# Mutating a nanobody against an ester cyclase

The target is an ester cyclase from Actinomycetes, or possibly one domain of it.

Target sequence: MNLLEQKYERWNSRDFEGAAACYTEDGTHHDQTLGLTWTPKEFAEFTKLMFDVIPELRFEIVHSFQTDSYVAGELVMYGRFENDIGDVKATGKPLKVHVATFGEIRDGKIHRMTDYYNKLELTGEA

Starting nanobody, numbered sequentially along the chain: QVQLVESGGGLVQAEGSLRLSCLVSGDYSDNGALGWYRQAPGKQREFVARIYPGGLASYADSVRGRFTISKDNSKKTLYLQMGSLQPEDTAVYYCRLSGIGMYWGQGTQVTVSS

This is the structural model for those sequences.
């Protein structure tokens, strides 16, 4: 099981500390679509919050591969907005967000991970 | 580049209230997550509160119910309303932006006297 598979299995099991531990201590996570950069702990806290407020949130890996220096994959995020989240009004539409993710590996852990996706799929306008 | 400038710190008595402000300037994006951290003397910097795009907020357990984070996008200003202050809240408070880059402000001192 490669680093991407380990991380997302831990996310789906709500093991947020275990998922953050897949990163180096000084690692970073980048949401390139929204222009957000996080420490692994900050990203885990954000992801934990999303699991709390989005019913049926889960991730599926379609493809993944790993070399000594890189891990990458294609995944899908599923979920449904059933309640308003802050200023964002619930649409009732199911979420299905296709994500490409690329990571650099250092010392057997993710040192830098970057996500790309279509913003319209996240907002439900796709 | 983005600059973060905190203000509103000072000396306050226990059980008192204080509001911190953080002005965000430069190439700021509304998609960024804004937050507050604090560092007491001899301790590590710790998370206090964060507000995400869309307005959802998260708090450290030690401040939940006493502090409120908010932002005013028209003024490009992040706020921390601090209530029921205790001496343990004494620290330098830092504004943080997690956007295209990761940025810190210079800090503002909050001192709570008993």
């Amino acid at each position: 099981m490669n680093l991407l598979e380990q991380k997302y299995e831990r996310w789906n099991s709500r093991d947020f500390e275990g998922a953050a531990a897949c990163y180096t201590e000084d690692g970073t996570h980048h949401d390139q679509t929204l222009g957000l950069t996080w420490t692994p702990k900050e990203f885990a806290e954000f992801t934990k919050l999303m699991f709390d407020v989005i019913p049926e949130l889960r991730f599926e890996i379609v493809h993944s591969f790993q070399t000594d220096s890189y891990v990458a994959g294609e995944l899908v995020m599923y979920g449904r907005f059933e309640n308003d989240i802050g200023d964002v009004k619930a649409t009732g539409k199911p979420l299905k967000v296709h994500v490409a993710t690329f990571g650099e590996i250092r010392d057997g852990k993710i040192h830098r991970m970057t996500d790309y996706y279509n913003k319209l799929e996240l907002t439900g306008e796709a | 580049q983005v600059q973060l400038v905190e203000s509103g710190g000072g000396l306050v008595q226990a059980e008192g209230s204080l509001r911190l402000s953080c002005l965000v300037s430069g190439d700021y994006s509304d998609n960024g997550a804004l937050g507050w951290y604090r560092q007491a003397p001899g301790k590590q910097r710790e998370f206090v509160a964060r507000i995400y795009p869309g307005g959802l907020a998260s708090y450290a357990d030690s401040v939940r119910g006493r502090f409120t984070i908010s932002k005013d996008n028209s003024k490009k200003t992040l706020y921390l309303q601090m209530g029921s202050l205790q001496p343990e809240d004494t620290a330098v408070y830092y504004c943080r932006l997690s956007g295209i880059g990761m940025y810190w402000g210079q800090g503002t001192q909050v001192t709570v006297s008993s």

Every structure here is a model, and every binding outcome is a prediction drawn from a modeled interface rather than a measurement.

1. The first round makes G99Y in the binder's CDR3, where Gly99 hydrogen bonds through its backbone to target Thr37. The G99Y variant is predicted to lose much of its affinity for the target. No reliable binding pose emerges. A residue that pairs backbone to backbone lies very close to its partner, so there may be no room for a tyrosine ring. The starting design remains the parent sequence.

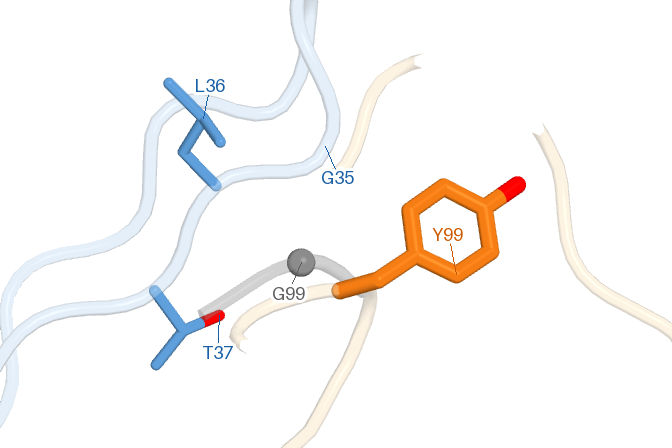
G99Y is shown near target Gly35, Leu36 and Thr37, with the old side chain in gray, the new one in orange and target residues in blue. The close-ups each come from a single predicted structure, whose polar contacts are dashed; the discussion ignores those that don't recur across predictions.

2. This round combines L56M in CDR2 with G99S. Binder Leu56 packs against target Leu49, and Gly99 pairs with target Thr37. If the binder takes on both mutations, its engagement with the target will likely be severely impaired. The model cannot place the variant with confidence. Losing glycine's flexibility is one possible cause, but this round cannot separate the two changes, and both are dropped.

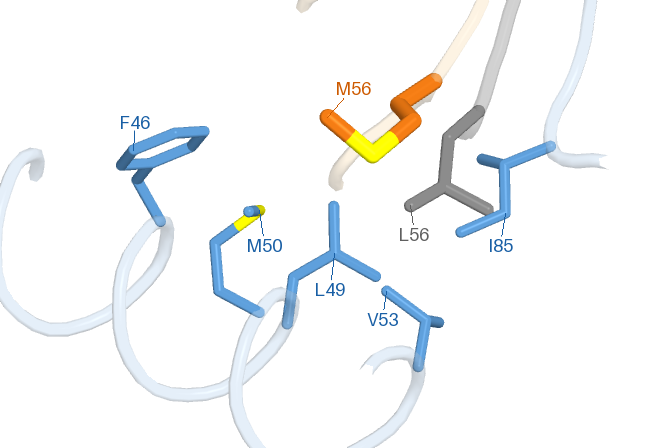
L56M is shown near target Phe46, Leu49, Met50, Val53 and Ile85.

3. I100R replaces a CDR3 isoleucine whose backbone hydrogen bonds to target Gly35 and Thr37. Predicted binding under I100R is roughly preserved. Arg100 keeps the bond to Gly35, though not the one to Thr37. The position seems to work mainly through its main chain, which would explain why such a different side chain is tolerated. The parent sequence is unchanged.

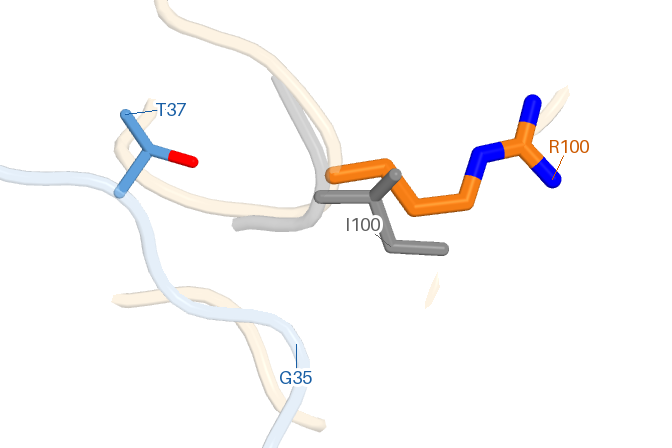
I100R is shown near target Gly35 and Thr37.

4. R50W changes the CDR2 arginine that forms salt bridges with Glu42 and Glu45 on a target helix. The R50W mutant is expected to bind less avidly than the parent sequence. It has no dependable pose and is set aside. Tryptophan is bulky and uncharged, so it probably leaves the two carboxylates without a suitable partner.

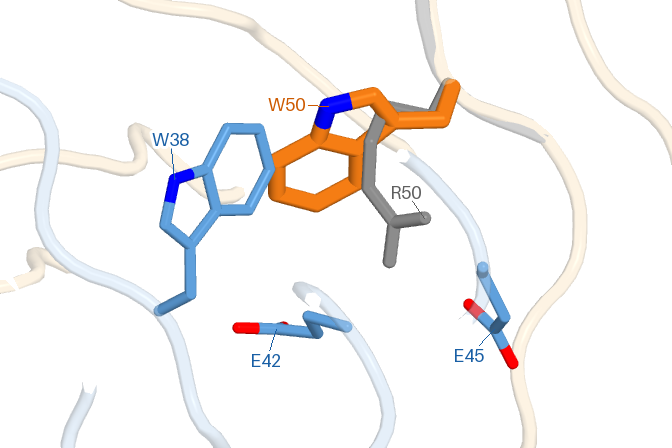
R50W, laid onto the earlier design's pose, is shown near target Trp38, Glu42 and Glu45.

5. This round makes G54F and S58L in CDR2, along with I100R. Binder Gly54 pairs its backbone with that of target Asp87, Ser58 has no stable contact, and Ile100 bonds to target Gly35 and Thr37. In the model, these mutations render the binder more potent than the parent sequence. Phe54 keeps the Asp87 bond and packs against target Phe46 and Ile85, while Leu58 rests on target Glu45. Arg100 bonds to and packs against Gly35, although binder Met102 loses touch with target Trp38. Since I100R alone changes little, the added nonpolar packing from CDR2 is the likelier source of the gain. All three mutations enter the parent sequence.

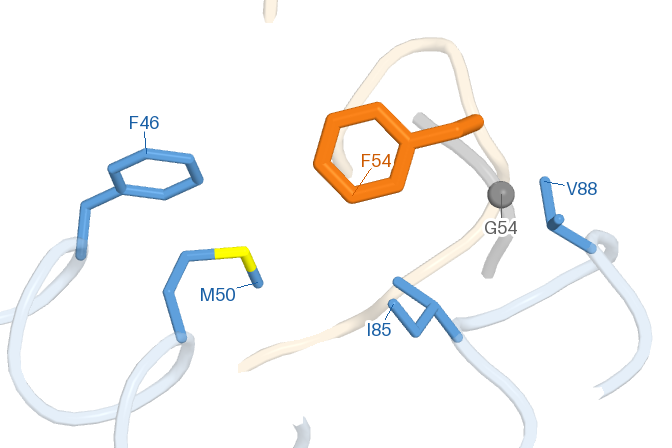
G54F is shown near target Phe46, Met50, Ile85 and Val88.

6. F54L puts leucine in place of the binder ring that contacts target Phe46 and Ile85. The F54L variant is predicted to lose affinity for the target. Leu54 retains the backbone bond to Asp87 but neither packing contact, and binder Arg100 comes away from target Gly35. Being hydrophobic is apparently not enough here, and the reach and flat face of the ring may matter. Phe54 stays.

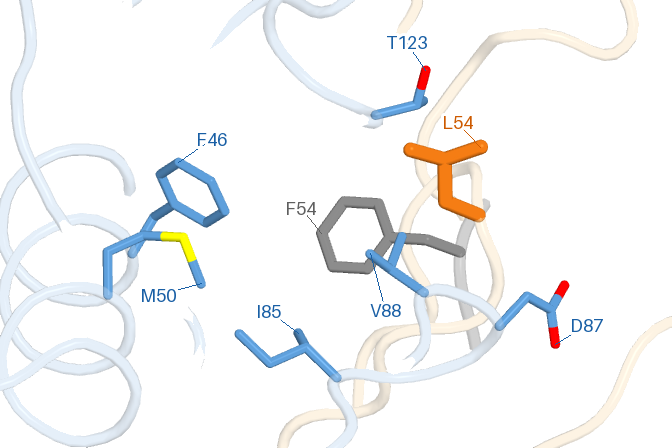
F54L is shown near target Phe46, Met50, Ile85, Asp87, Val88 and Thr123.

7. This round pairs L56M with M102F in CDR3. Binder Leu56 lies against target Leu49 and Gly86, and Met102 against target Thr37. With these mutations, engagement with the target will likely be enhanced. Met56 reaches Phe46, Leu49 and Met50 on the target helix, while Phe102 covers target Thr37, Trp38 and Thr39. Binder Tyr52 also gains target Leu36, though Arg100 loses Gly35. A flexible methionine and a broad ring plausibly fit these surfaces more fully, but their separate contributions are unknown. Both join the parent sequence.

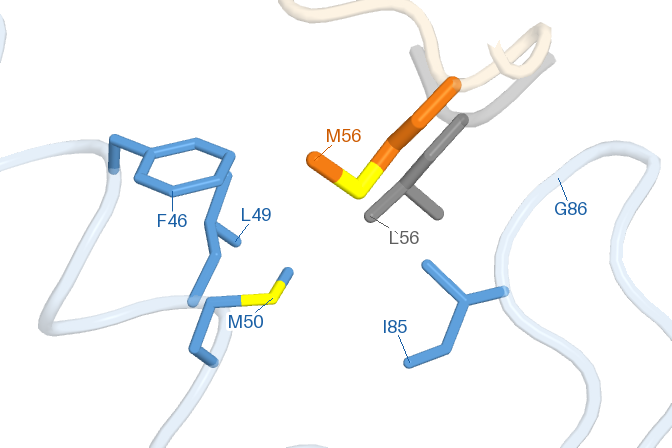
L56M is shown near target Phe46, Leu49, Met50, Ile85 and Gly86.

8. F54K introduces a lysine where binder Phe54 packs on target Phe46 and Ile85 and bonds to the Asp87 backbone. Modeled binding under F54K is impaired. Only the backbone bond survives at this position, and no salt bridge to Asp87 appears. Binder Met56 picks up Ile85, evidently without making up the difference. As with leucine, the lost ring packing is the probable cause, and Phe54 is retained.

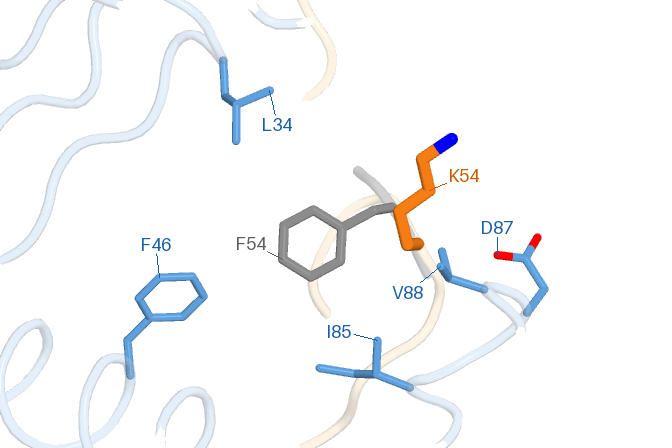
F54K is shown near target Leu34, Phe46, Ile85, Asp87 and Val88.

9. A33N in CDR1 comes together with F54N. Binder Ala33 only grazes target Leu36, while Phe54 sits against target Phe46 and Ile85. The double mutant is predicted to bind far less avidly than the parent sequence. No credible pose is found, and neither mutation is kept. A small polar residue at 54 would forfeit the ring's packing, as in rounds 6 and 8, but Asn33 may share responsibility.

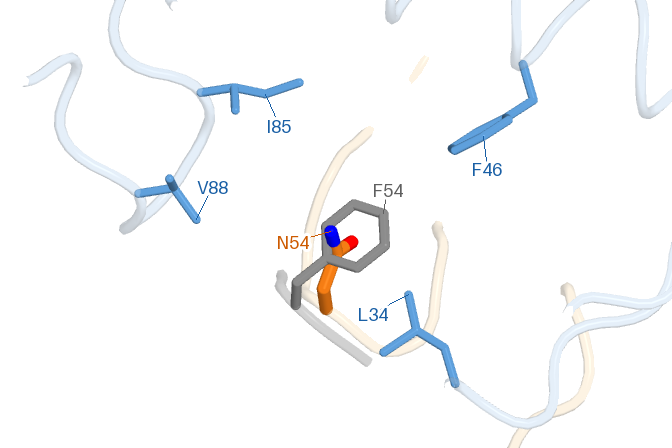
F54N is shown near target Leu34, Phe46, Ile85 and Val88.

10. This round tests G55S and F102P. Binder Gly55 brushes target Gly86 and Asp87, and Phe102 covers target Thr37 through Thr39. The pair may render the binder much less potent, according to the model, which settles on no trustworthy pose. Proline removes the aromatic surface and constrains the backbone, while serine could strain a turn that suits glycine. Either could be responsible, and the parent sequence stands.

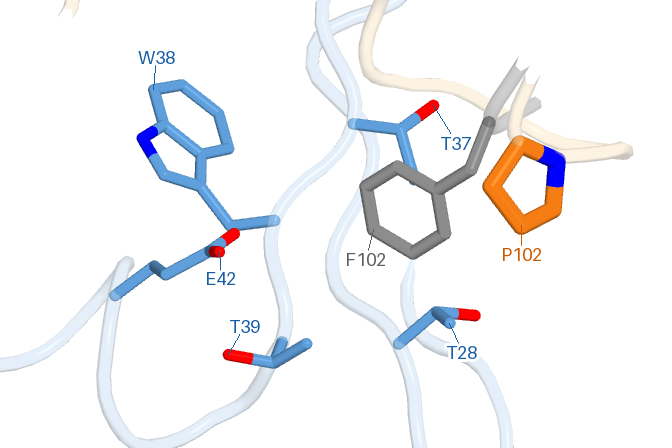
F102P, laid onto the earlier design's pose, is shown near target Thr28, Thr37, Trp38, Thr39 and Glu42.

11. N31Y, A57K and G99S alter one residue in each CDR. Binder Asn31 skims target Leu34, Ala57 has no lasting contact, and Gly99 bonds to target Thr37. This variant is predicted to lose affinity. Tyr31 packs on Leu34 and hydrogen bonds to target Lys119, Lys57 just reaches target Leu49, and Ser99 keeps the Thr37 bonds. However, binder Phe54 loses target Phe46 and Ile85, so the new contacts may come at the cost of a shifted CDR2. The mutations are discarded.

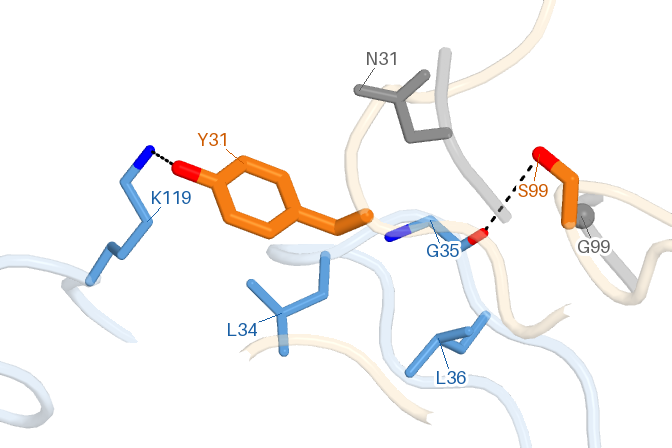
G99S and N31Y are shown with target Leu34, Gly35, Leu36 and Lys119.

12. F102H exchanges the binder ring lying over target Thr37, Trp38 and Thr39 for an imidazole. If the binder takes on F102H, its engagement will likely be greatly impaired. The variant cannot be placed reliably. Histidine is aromatic but smaller and more polar, which suggests that this site depends on nonpolar surface. Phe102 remains.

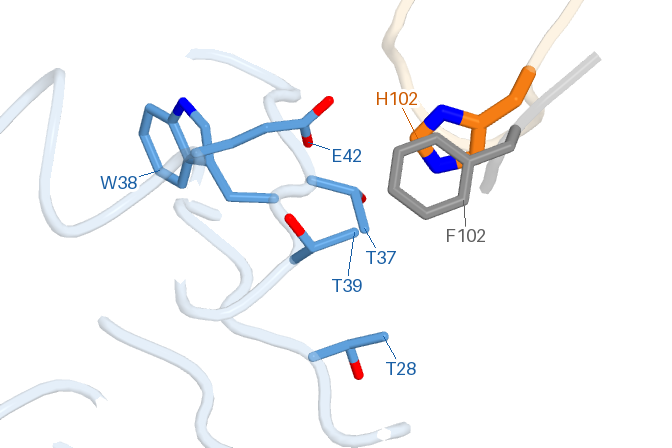
F102H is shown near target Thr28, Thr37, Trp38, Thr39 and Glu42.

13. N31Y and G99S are now combined with G32A. Binder Asn31 and Gly32 lightly touch target Leu34 through Leu36, and Gly99 pairs with target Thr37. Predicted binding under these mutations is impaired. Tyr31 packs on Leu34 and Leu36, Ala32 grazes Leu36, and Ser99 again holds the Thr37 bonds. Binder Ser29 gains contacts too, but Tyr52 and Pro53 lose Leu36, and Tyr52 loses its hydrogen bond to target Trp38. CDR1 may be gaining at CDR2's expense. Every variant with Ser99 fares worse, although it is never tested alone. The parent sequence is unchanged.

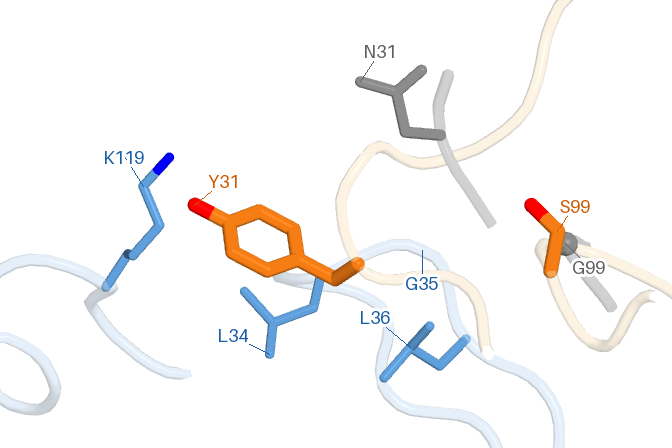
G99S and N31Y are shown with target Leu34, Gly35, Leu36 and Lys119.

14. This round makes G55D, G101I and F102W. Binder Gly55 is in slight contact with target Gly86 and Asp87, as Gly101 is with target Thr37, and Phe102 spans Thr37 through Thr39. The triple mutant is expected to bind less avidly than the parent sequence. Trp102 keeps that packing and adds a hydrogen bond to the Thr37 backbone, while Ile101 contributes little. Asp55 has no steady contact, and neighboring Phe54 loses target Phe46 and its bond to Asp87. Repulsion between the aspartates could be disturbing CDR2, so tryptophan is not necessarily the cause. None is carried forward.

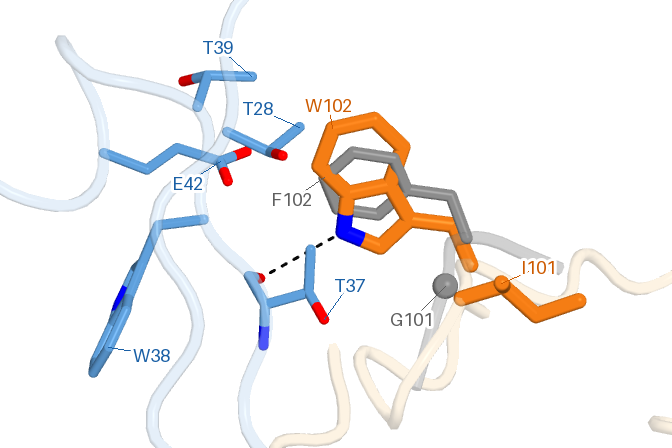
F102W and G101I are shown with target Thr28, Thr37, Trp38, Thr39 and Glu42.

15. S98N changes a CDR3 serine that only brushes target Gly35, Leu36 and Thr37. The model indicates that S98N renders the binder more potent than the parent sequence. Asn98 hydrogen bonds to both the Thr37 backbone and target Glu42. Elsewhere, binder Met56 trades target Phe46 for Ile85, Phe102 gains target Thr28, and Tyr52 and Leu58 each shed a contact. The longer amide side chain probably helps by bridging the target's strand and helix. S98N enters the parent sequence.

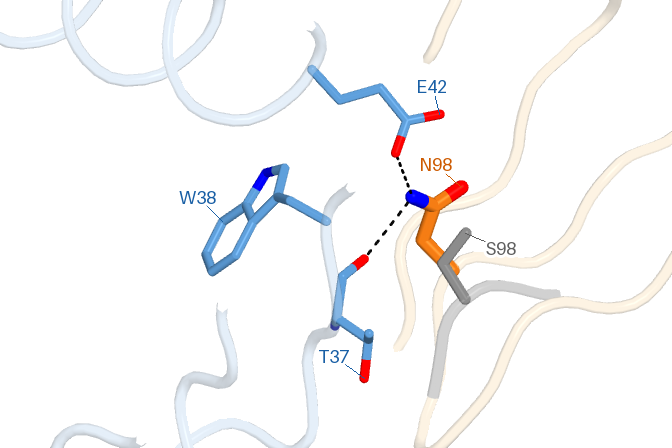
S98N is shown near target Thr37, Trp38 and Glu42.

16. This round introduces G55F, R96Y and N98L. Binder Gly55 skims target Gly86 and Asp87, Arg96 forms a salt bridge with target Glu42, and Asn98 bonds to Glu42 and Thr37. The variant is predicted to lose a great deal of affinity. It yields no convincing pose and is dropped. Removing two of Glu42's polar partners is a likely reason, though a bulky residue at 55 could also contribute.

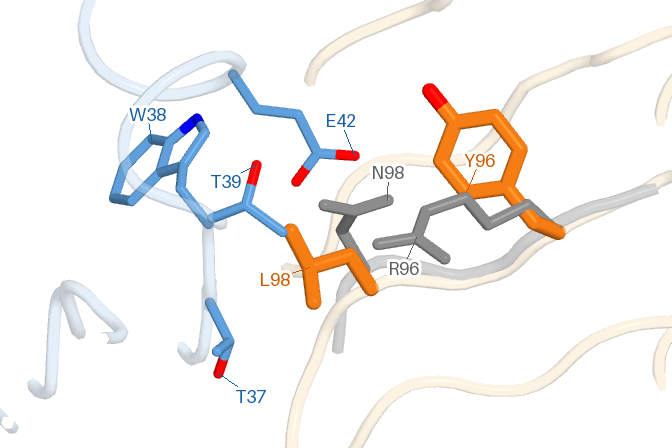
N98L and R96Y, laid onto the earlier design's pose, are shown near target Thr37, Trp38, Thr39 and Glu42.

The best design is the one from round 15, carrying G54F, L56M, S58L, S98N, I100R and M102F. It is predicted to bind far better than the starting nanobody, with moderate confidence in the modeled interface.

Final sequence: QVQLVESGGGLVQAEGSLRLSCLVSGDYSDNGALGWYRQAPGKQREFVARIYPFGMALYADSVRGRFTISKDNSKKTLYLQMGSLQPEDTAVYYCRLNGRGFYWGQGTQVTVSS

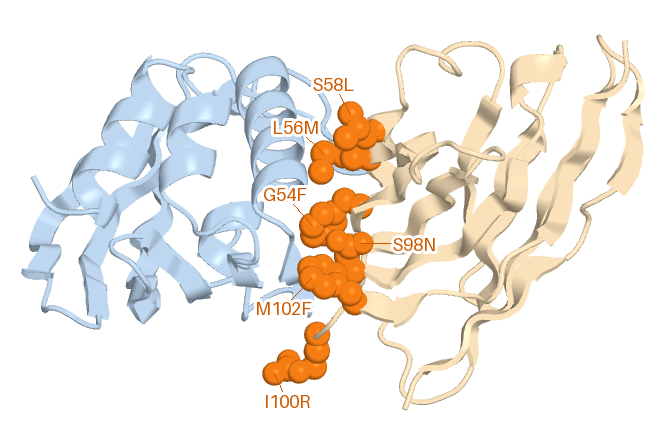
The whole final complex is shown with the target in pale blue, the binder in pale orange and the side chains that differ from the start as orange spheres.

The predictions favor a binder that surrounds target Glu42 with polar partners: salt bridges from Arg50 and Arg96, and hydrogen bonds from framework Tyr37 and Asn98. They also favor close backbone contact with target Thr37, with glycine at binder position 99, while position 100 accepts either isoleucine or arginine.

Around this polar center, the models prefer nonpolar packing. Binder Tyr52 meets target Trp38 and Phe46, Met56 lies on Leu49, Met50 and Ile85, and Phe102 covers Thr28 and Thr37 through Thr39. Phenylalanine is the best residue tried at binder position 54, where it bonds to the target Asp87 backbone and, in the final model, packs on Val88.

The predictions argue against replacing Glu42's partners with bulky uncharged residues, putting a large side chain at binder position 99, removing the ring at 54, or using a small or polar residue at 102. Variants that enlarge binder residues 31 to 33 or replace Gly55 also score worse, though always alongside other mutations, and extra contacts at the edge do not appear to pay when CDR2 loses its own.